# Mutating an antibody Fv against a DUF305 protein

The starting design was an antibody Fv that lay across a helical surface of a DUF305 domain-containing protein from Methylobacteriaceae. Nothing was measured experimentally; all structures and binding effects were predicted by computation.

Target: MQMSGSRGVPAGADYNESDADFMMRMVPHHRMAVSMAASAYSNAKNPFVRDFALKIFAAQKAEIENMERWLMARGLKPASSM

Starting design: VH: QVQLVQSGAEVKKPGSSVKVSCKASGGSISLDFISWVRQAPGQGLEWMGWIFASLGSANYAQKFQGRVIITADESSNTAYMELNSLKSEDTAVYYCAKLDALPDPSDSNSNTFALDIWGQGTMVTVSS VL: DIVLTQTPLSLPVSLGDQASISCRSSQSLLESDGNTYLHWYLQKPGQSPKLLIYKISNRASGVPDRFSGSGSGTDFTLKISRVEAEDLGVYFCSQHSIPRPGTFGAGTKLELK

This is the structural model for those sequences.
Amino acid sequence: MQMSGSRGVPAGADYNESDADFMMRMVPHHRMAVSMAASAYSNAKNPFVRDFALKIFAAQKAEIENMERWLMARGLKPASSM
Amino acid sequence: QVQLVQSGAEVKKPGSSVKVSCKASGGSISLDFISWVRQAPGQGLEWMGWIFASLGSANYAQKFQGRVIITADESSNTAYMELNSLKSEDTAVYYCAKLDALPDPSDSNSNTFALDIWGQGTMVTVSS
Amino acid sequence: DIVLTQTPLSLPVSLGDQASISCRSSQSLLESDGNTYLHWYLQKPGQSPKLLIYKISNRASGVPDRFSGSGSGTDFTLKISRVEAEDLGVYFCSQHSIPRPGTFGAGTKLELK
């Protein structure tokens, strides 16, 4: 018997359920942060806020791409929401 | 890698409108800035505006303000540029391009903000 | 809007020559984050522009090392150490910095003779 809602980590995988859960759930959190950062630096008056938002945008967008690549290589998909 | 494929060439009369599509494949454009650039025959490149697709917020060059509408549809992974009240001087090739906002590989604390991926272009001819 | 002035507008060369193209901006392109978002594109006949150099001096992927960019503030230069046939076309400098409107230079046509 298998639990309903399990991710079904394959036997012998190089990852466990905790790894999958983190990677799958962190993507939508990062997407929200990237969108907030894009809005902030596009509309900012203060140069510190603009530059801070720009760094967040770039870094977290790159992290999304890395996490999505890690997920895709293992037949996983990002969670649809947080 | 993302690829951008634009809609086909169009012939339009003065005073009409044109809407050019820019469909992405090989990746989502939801978190990208998509720019529109045009080039009249034998002329240079002219920036028209850009959009951040997931927010739907667009920015326009002053020359085109009031005549251009840039939109995006996340579900079809497609950006659009609509130009209204066409004049003969709007005859041009219209390009979409993705703005690369990723960190610079040679400097992890900076961004490129270069137009790294371009569509093939859409010729729009405005003639009476 | 920031105006980018390229010189020369036409640059006739022989294959193997060194070529140098200048781009001058109407104001400093140094941003508050310490970056300068000045880029170079090459457009070959009948093709879309392709990114060549980004942020003054960084070669885009697949761009040979005979291309180099330099400059600061308002004055920028693209150099080709030895022109090859595949290098012919129109070179554009550009500046893009969201939210500031992007602009392009008028272009420099690199052509034989």

Numbering was sequential along the target, heavy chain (HC) and light chain (LC). HC Phe33, Phe52 and Ala101 gathered around target Phe57, while HC Phe113 lay against target Tyr41 and Leu54. Target Lys61 formed a salt bridge with HC Asp32 and a hydrogen bond with the HC Leu31 backbone. The LC loops met target Tyr41, Ser42, Arg50 and Asp51. Each candidate was made from, and compared with, the best design so far, termed the baseline.

## LC S32R

LC S32R scored below the baseline. The serine had hydrogen-bonded to target Arg50 and Asp51, whereas the mutant could not be placed reliably. A long, positive side chain may have been poorly tolerated beside Arg50.

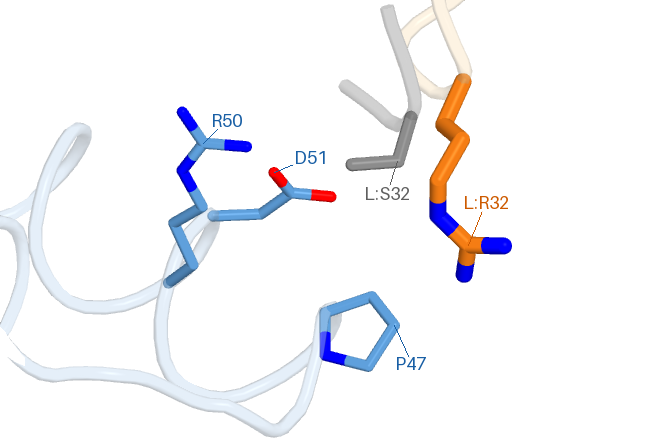
LC S32R near target Pro47, Arg50 and Asp51, with the old side chain gray, the new one orange and target residues blue. These views use one predicted model apiece and draw its polar contacts as dashes; the text goes by what most predictions agree on, which may be fewer bonds.

## HC S57K, N111Y; LC I56V, P99R

Combining HC S57K and N111Y with LC I56V and P99R left the score about level, and the baseline stayed. HC residue 111 exchanged target Leu54 for Ala58. LC residue 99 left target Ser42 and brought its new positive charge against Arg50. HC Pro103 lost its contacts, while HC 57 and LC 56 never engaged steadily. Gains and losses may have cancelled.

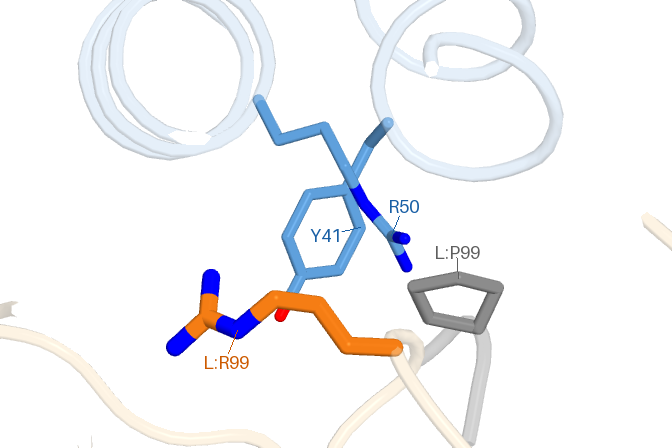
LC P99R near target Tyr41 and Arg50, with the old binder overlaid on the new pose.

## HC S54N

HC S54N made no appreciable difference and was not retained. Asparagine, also small and polar, preserved the serine's hydrogen bond to target Ser35.

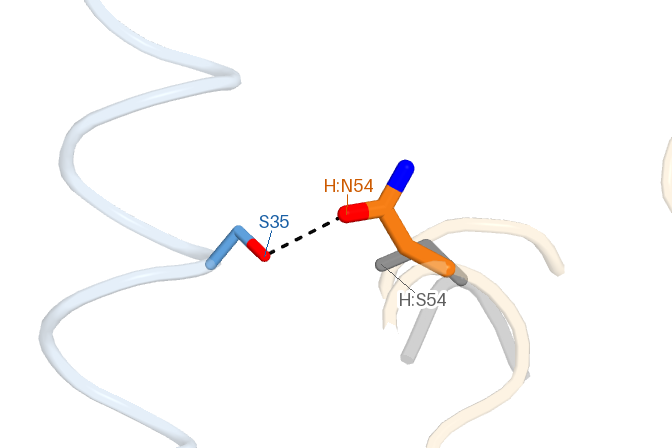
HC S54N beside target Ser35.

## HC L31S, L55F, N111I; LC I98L

The candidate carrying HC L31S, L55F and N111I with LC I98L was disfavored by the calculation. The original residues had touched a broad stretch of the target, including Val34, Ala38, Tyr41 and Leu54. No dependable binding mode emerged, and no single mutation could be blamed.

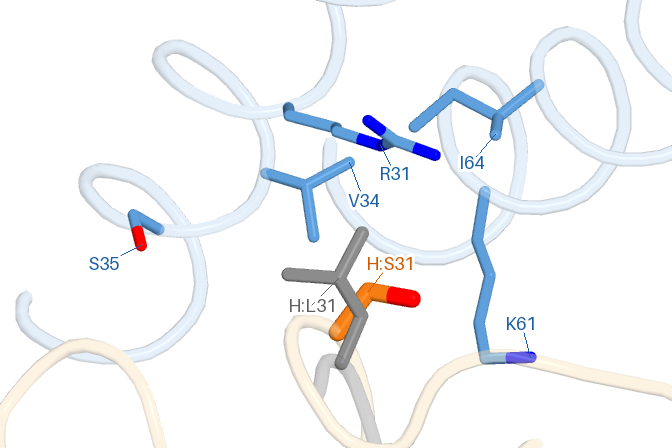
HC L31S near target Arg31, Val34 and Lys61.

## HC F52H

HC F52H was inferior by the score. Phenylalanine had rested on target Ala38 and Phe57, and the mutant's placement was uncertain. Histidine, though aromatic, was probably too polar for this hydrophobic patch.

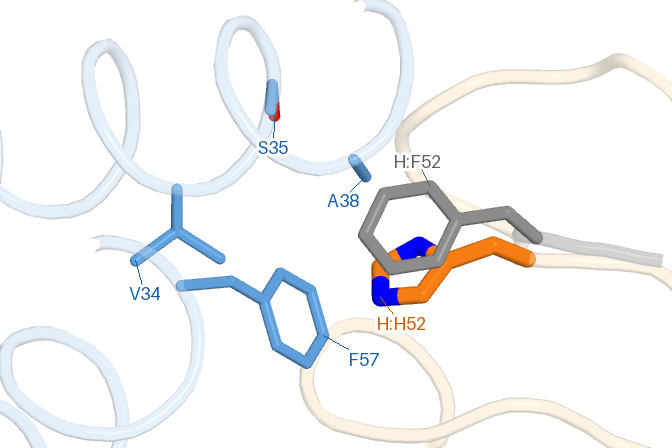
HC F52H overlaid on the earlier pose, near target Ala38 and Phe57.

## HC D32L, L55M, F113Y; LC S32D

Together, HC D32L, L55M and F113Y and LC S32D scored below the baseline. The complex could not be modelled with confidence. Leucine could not maintain the salt bridge to target Lys61, and LC Asp32 may have repelled target Asp51, but neither effect was isolated.

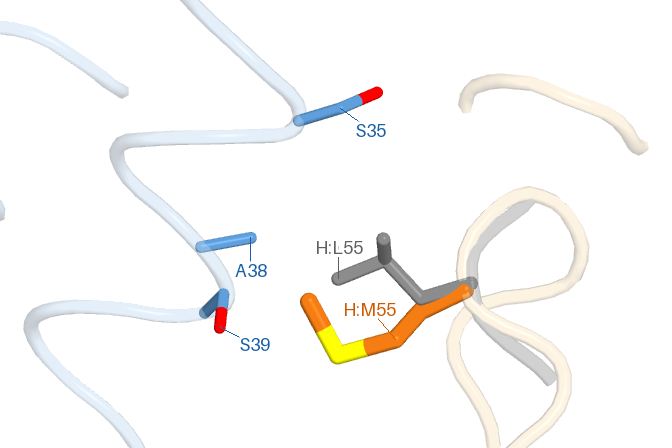
HC L55M overlaid on the earlier pose, near target Ser35, Ala38 and Ser39.

## HC F33W, S54T, A101L, P103M

HC F33W, S54T, A101L and P103M were jointly neutral and were not kept. HC Trp33 and Leu101 maintained contact with target Phe57, and the tryptophan also reached Ala38. However, HC Thr54 only grazed target Ser35, and HC Met103 lost proline's contacts with target Ala58 and Ala62. There appeared to be room for larger hydrophobic groups around Phe57.

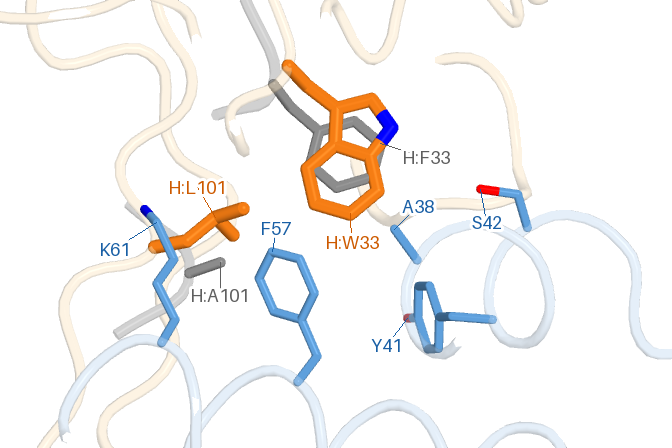
HC F33W and A101L around target Ala38 and Phe57.

## HC L31N, F52L, L102M, F113I

With HC L31N, F52L, L102M and F113I, the candidate was inferior by the score. Its position on the target was unresolved. Losing the rings that had covered target Ala38, Phe57, Tyr41 and Leu54 was one plausible cause, since branched side chains offer less flat surface.

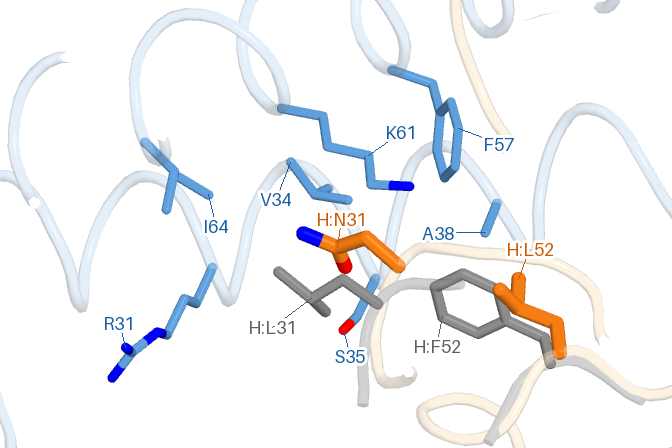
HC L31N and F52L overlaid on the earlier pose, near target Val34, Ala38 and Phe57.

## LC Y37P

LC Y37P was favored by the calculation and became the baseline. Tyrosine had only brushed target Leu54, and proline made no lasting contact. Elsewhere, HC Phe52, Asn111 and Phe113 gained target Ser35, Ala58 and Phe57, respectively, while HC Leu55 lost target Ala38 and HC Pro103 lost target Ala58 and Ala62. The benefit was presumably indirect, perhaps from proline reshaping its loop and reseating the Fv.

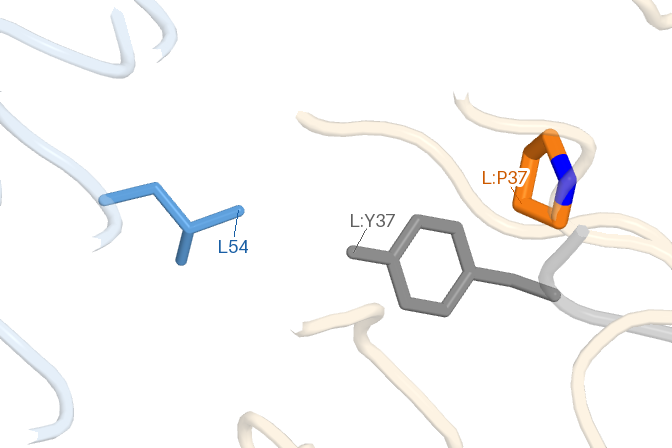
LC Y37P near target Leu54.

## HC L31S

On its own, HC L31S scored below the new baseline. The backbone hydrogen bond to target Lys61 and the contact with Val34 survived, but contact with Arg31 disappeared. Serine was probably too short to cover the nonpolar stem of that arginine.

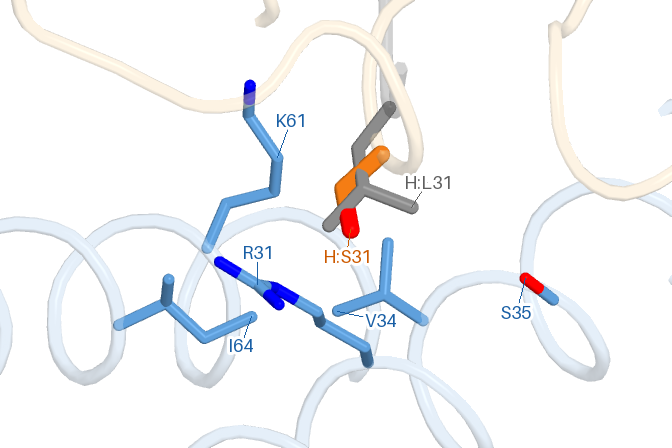
HC L31S with target Arg31, Val34 and Lys61.

## HC F33T, W50Q; LC S32E, D33M

HC F33T and W50Q with LC S32E and D33M were strongly disfavored. No trustworthy complex was obtained. In the baseline, HC Phe33 had covered target Ala38 and Phe57, and LC Asp33 had met target Asp51; the other two made only glancing contacts. Removing two aromatic rings may have undermined the hydrophobic centre.

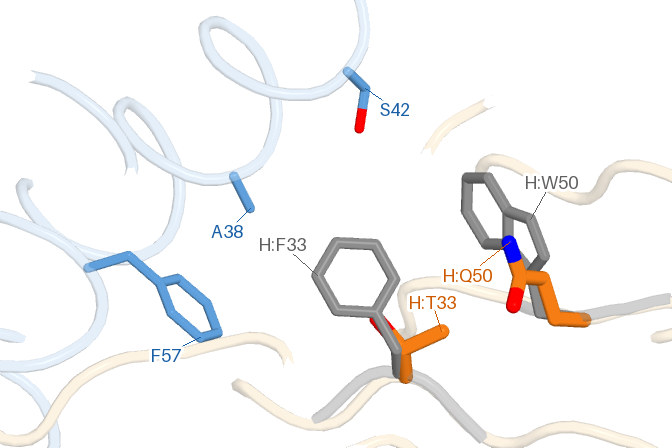
HC F33T and W50Q overlaid on the earlier pose, near target Ala38, Ser42 and Phe57.

## HC S54A

HC S54A scored on a par with the baseline, which was retained. Alanine gave up the hydrogen bond to target Ser35 and scarcely reached it, suggesting that this bond contributed little.

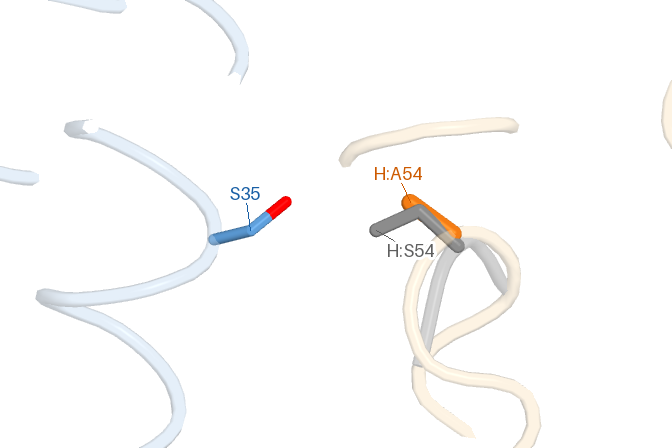
HC S54A beside target Ser35.

## HC L31R, D32V, L55I; LC E31S

Introducing HC L31R, D32V and L55I with LC E31S put the candidate far below the baseline. Its binding mode remained uncertain. The set added a positive charge and removed two negative ones, including the partner of target Lys61. This probably suited the basic target residues Arg31, Arg50 and Lys61 poorly.

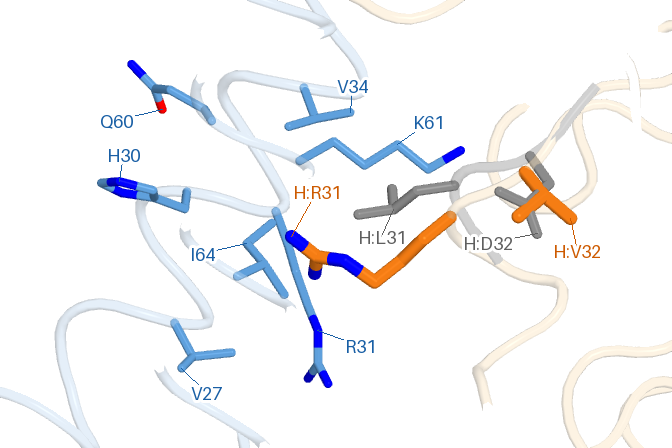
HC L31R and D32V overlaid on the earlier pose, near target Arg31, Val34 and Lys61.

## HC F52S, N111F; LC D33H, P99S

The combination of HC F52S and N111F with LC D33H and P99S was far inferior by the score. The Fv sat differently: HC Phe111 lay on target Ala62 rather than Leu54 and Ala58, LC Ser99 hydrogen-bonded to target Asp51, and LC His33 disengaged. HC Ser52 merely skimmed target Phe57, so loss of the ring may have permitted the shift.

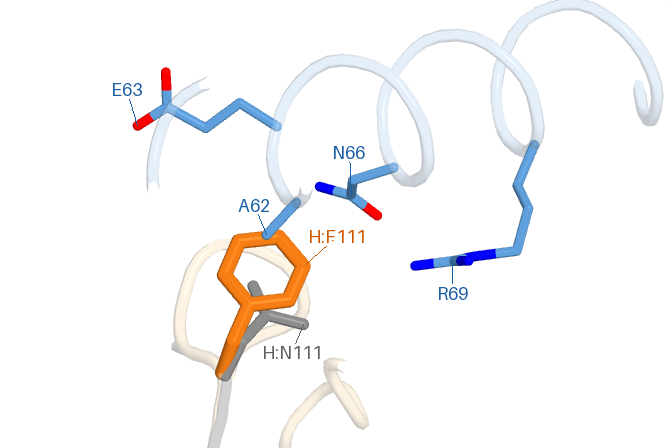
HC N111F near target Ala62 and Asn66, with the old binder overlaid on the new pose.

## HC F52H in the LC Y37P background

Repeated on this baseline, HC F52H was strongly disfavored by the calculation. Phenylalanine had contacted target Ser35, Ala38 and Phe57, and histidine again left the placement in doubt. This reinforced the inference that the site needed a nonpolar ring.

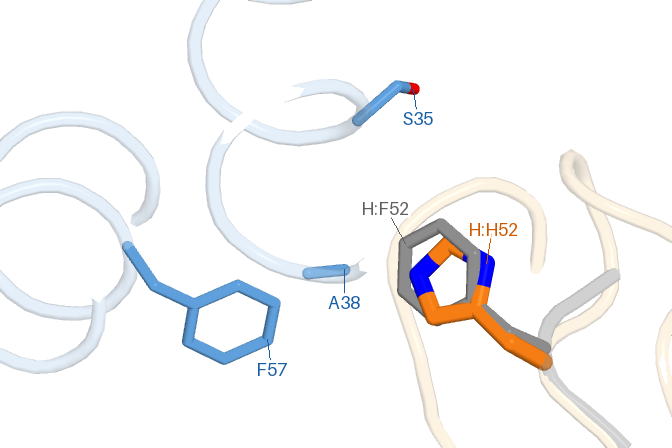
HC F52H with target Ser35, Ala38 and Phe57.

## LC D33Y

LC D33Y scored above the baseline and was carried forward. Aspartate had lain against target Asp51, another acid. Tyrosine kept that contact and extended to target Pro47 and Phe48. The gain plausibly came from removing a like charge while setting an aromatic ring against two nonpolar residues.

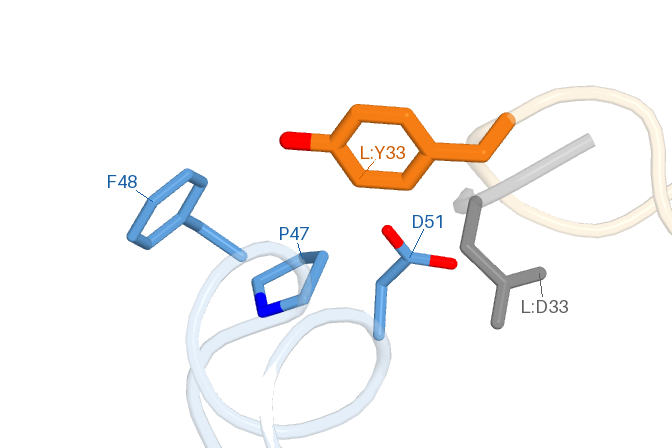
LC D33Y near target Pro47, Phe48 and Asp51, with the old binder overlaid on the new pose.

## HC S54N, S57K, N111Y; LC I98L

HC S54N, S57K and N111Y with LC I98L proved superior by the score, and all were kept. HC Tyr111 added target Lys55 to the existing contacts with Leu54 and Ala58. HC Asn54 still hydrogen-bonded to target Ser35, and HC Lys57 had no stable partner. LC Leu98 lost target Ser42 but retained Tyr41 and a backbone hydrogen bond to Arg50. The tyrosine's wider reach may have helped, but each mutation had appeared earlier in a neutral or disfavored candidate, and none could be credited alone.

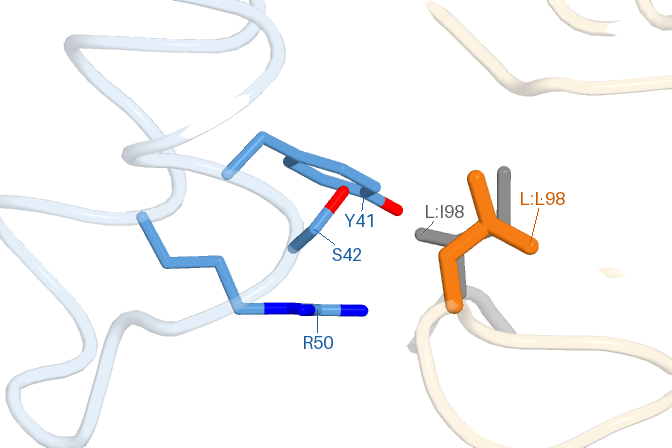
LC I98L with target Tyr41, Ser42 and Arg50.

## The final design and the target's preferences

The best design carried HC S54N, S57K and N111Y and LC D33Y, Y37P and I98L. It scored far above the start, although its interface was predicted with only moderate confidence.

Final design: VH: QVQLVQSGAEVKKPGSSVKVSCKASGGSISLDFISWVRQAPGQGLEWMGWIFANLGKANYAQKFQGRVIITADESSNTAYMELNSLKSEDTAVYYCAKLDALPDPSDSNSYTFALDIWGQGTMVTVSS VL: DIVLTQTPLSLPVSLGDQASISCRSSQSLLESYGNTPLHWYLQKPGQSPKLLIYKISNRASGVPDRFSGSGSGTDFTLKISRVEAEDLGVYFCSQHSLPRPGTFGAGTKLELK

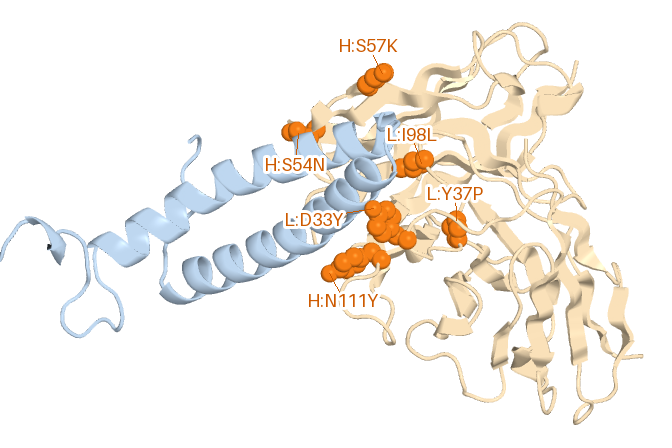
The final complex, with the target pale blue, the binder pale orange and the mutated side chains as orange spheres.

The predictions favored an aromatic centre, with HC Phe33, Phe52 and Phe113 covering target Ala38, Tyr41, Leu54 and Phe57. The evidence was firmest for HC Phe52. Around this centre, they preferred hydrophobic leucine to serine at HC 31, tyrosine to aspartate at LC 33, and proline to tyrosine at LC 37. An acid at HC 32 facing target Lys61 and a tyrosine at HC 111 were supported only by combined mutations, while HC 54 tolerated several small residues.

The calculations argued against polar replacements at HC 31 and 52, arginine at LC 32 and, less directly, stripping out central aromatic rings or making the binder more positive near target Arg31 and Lys61.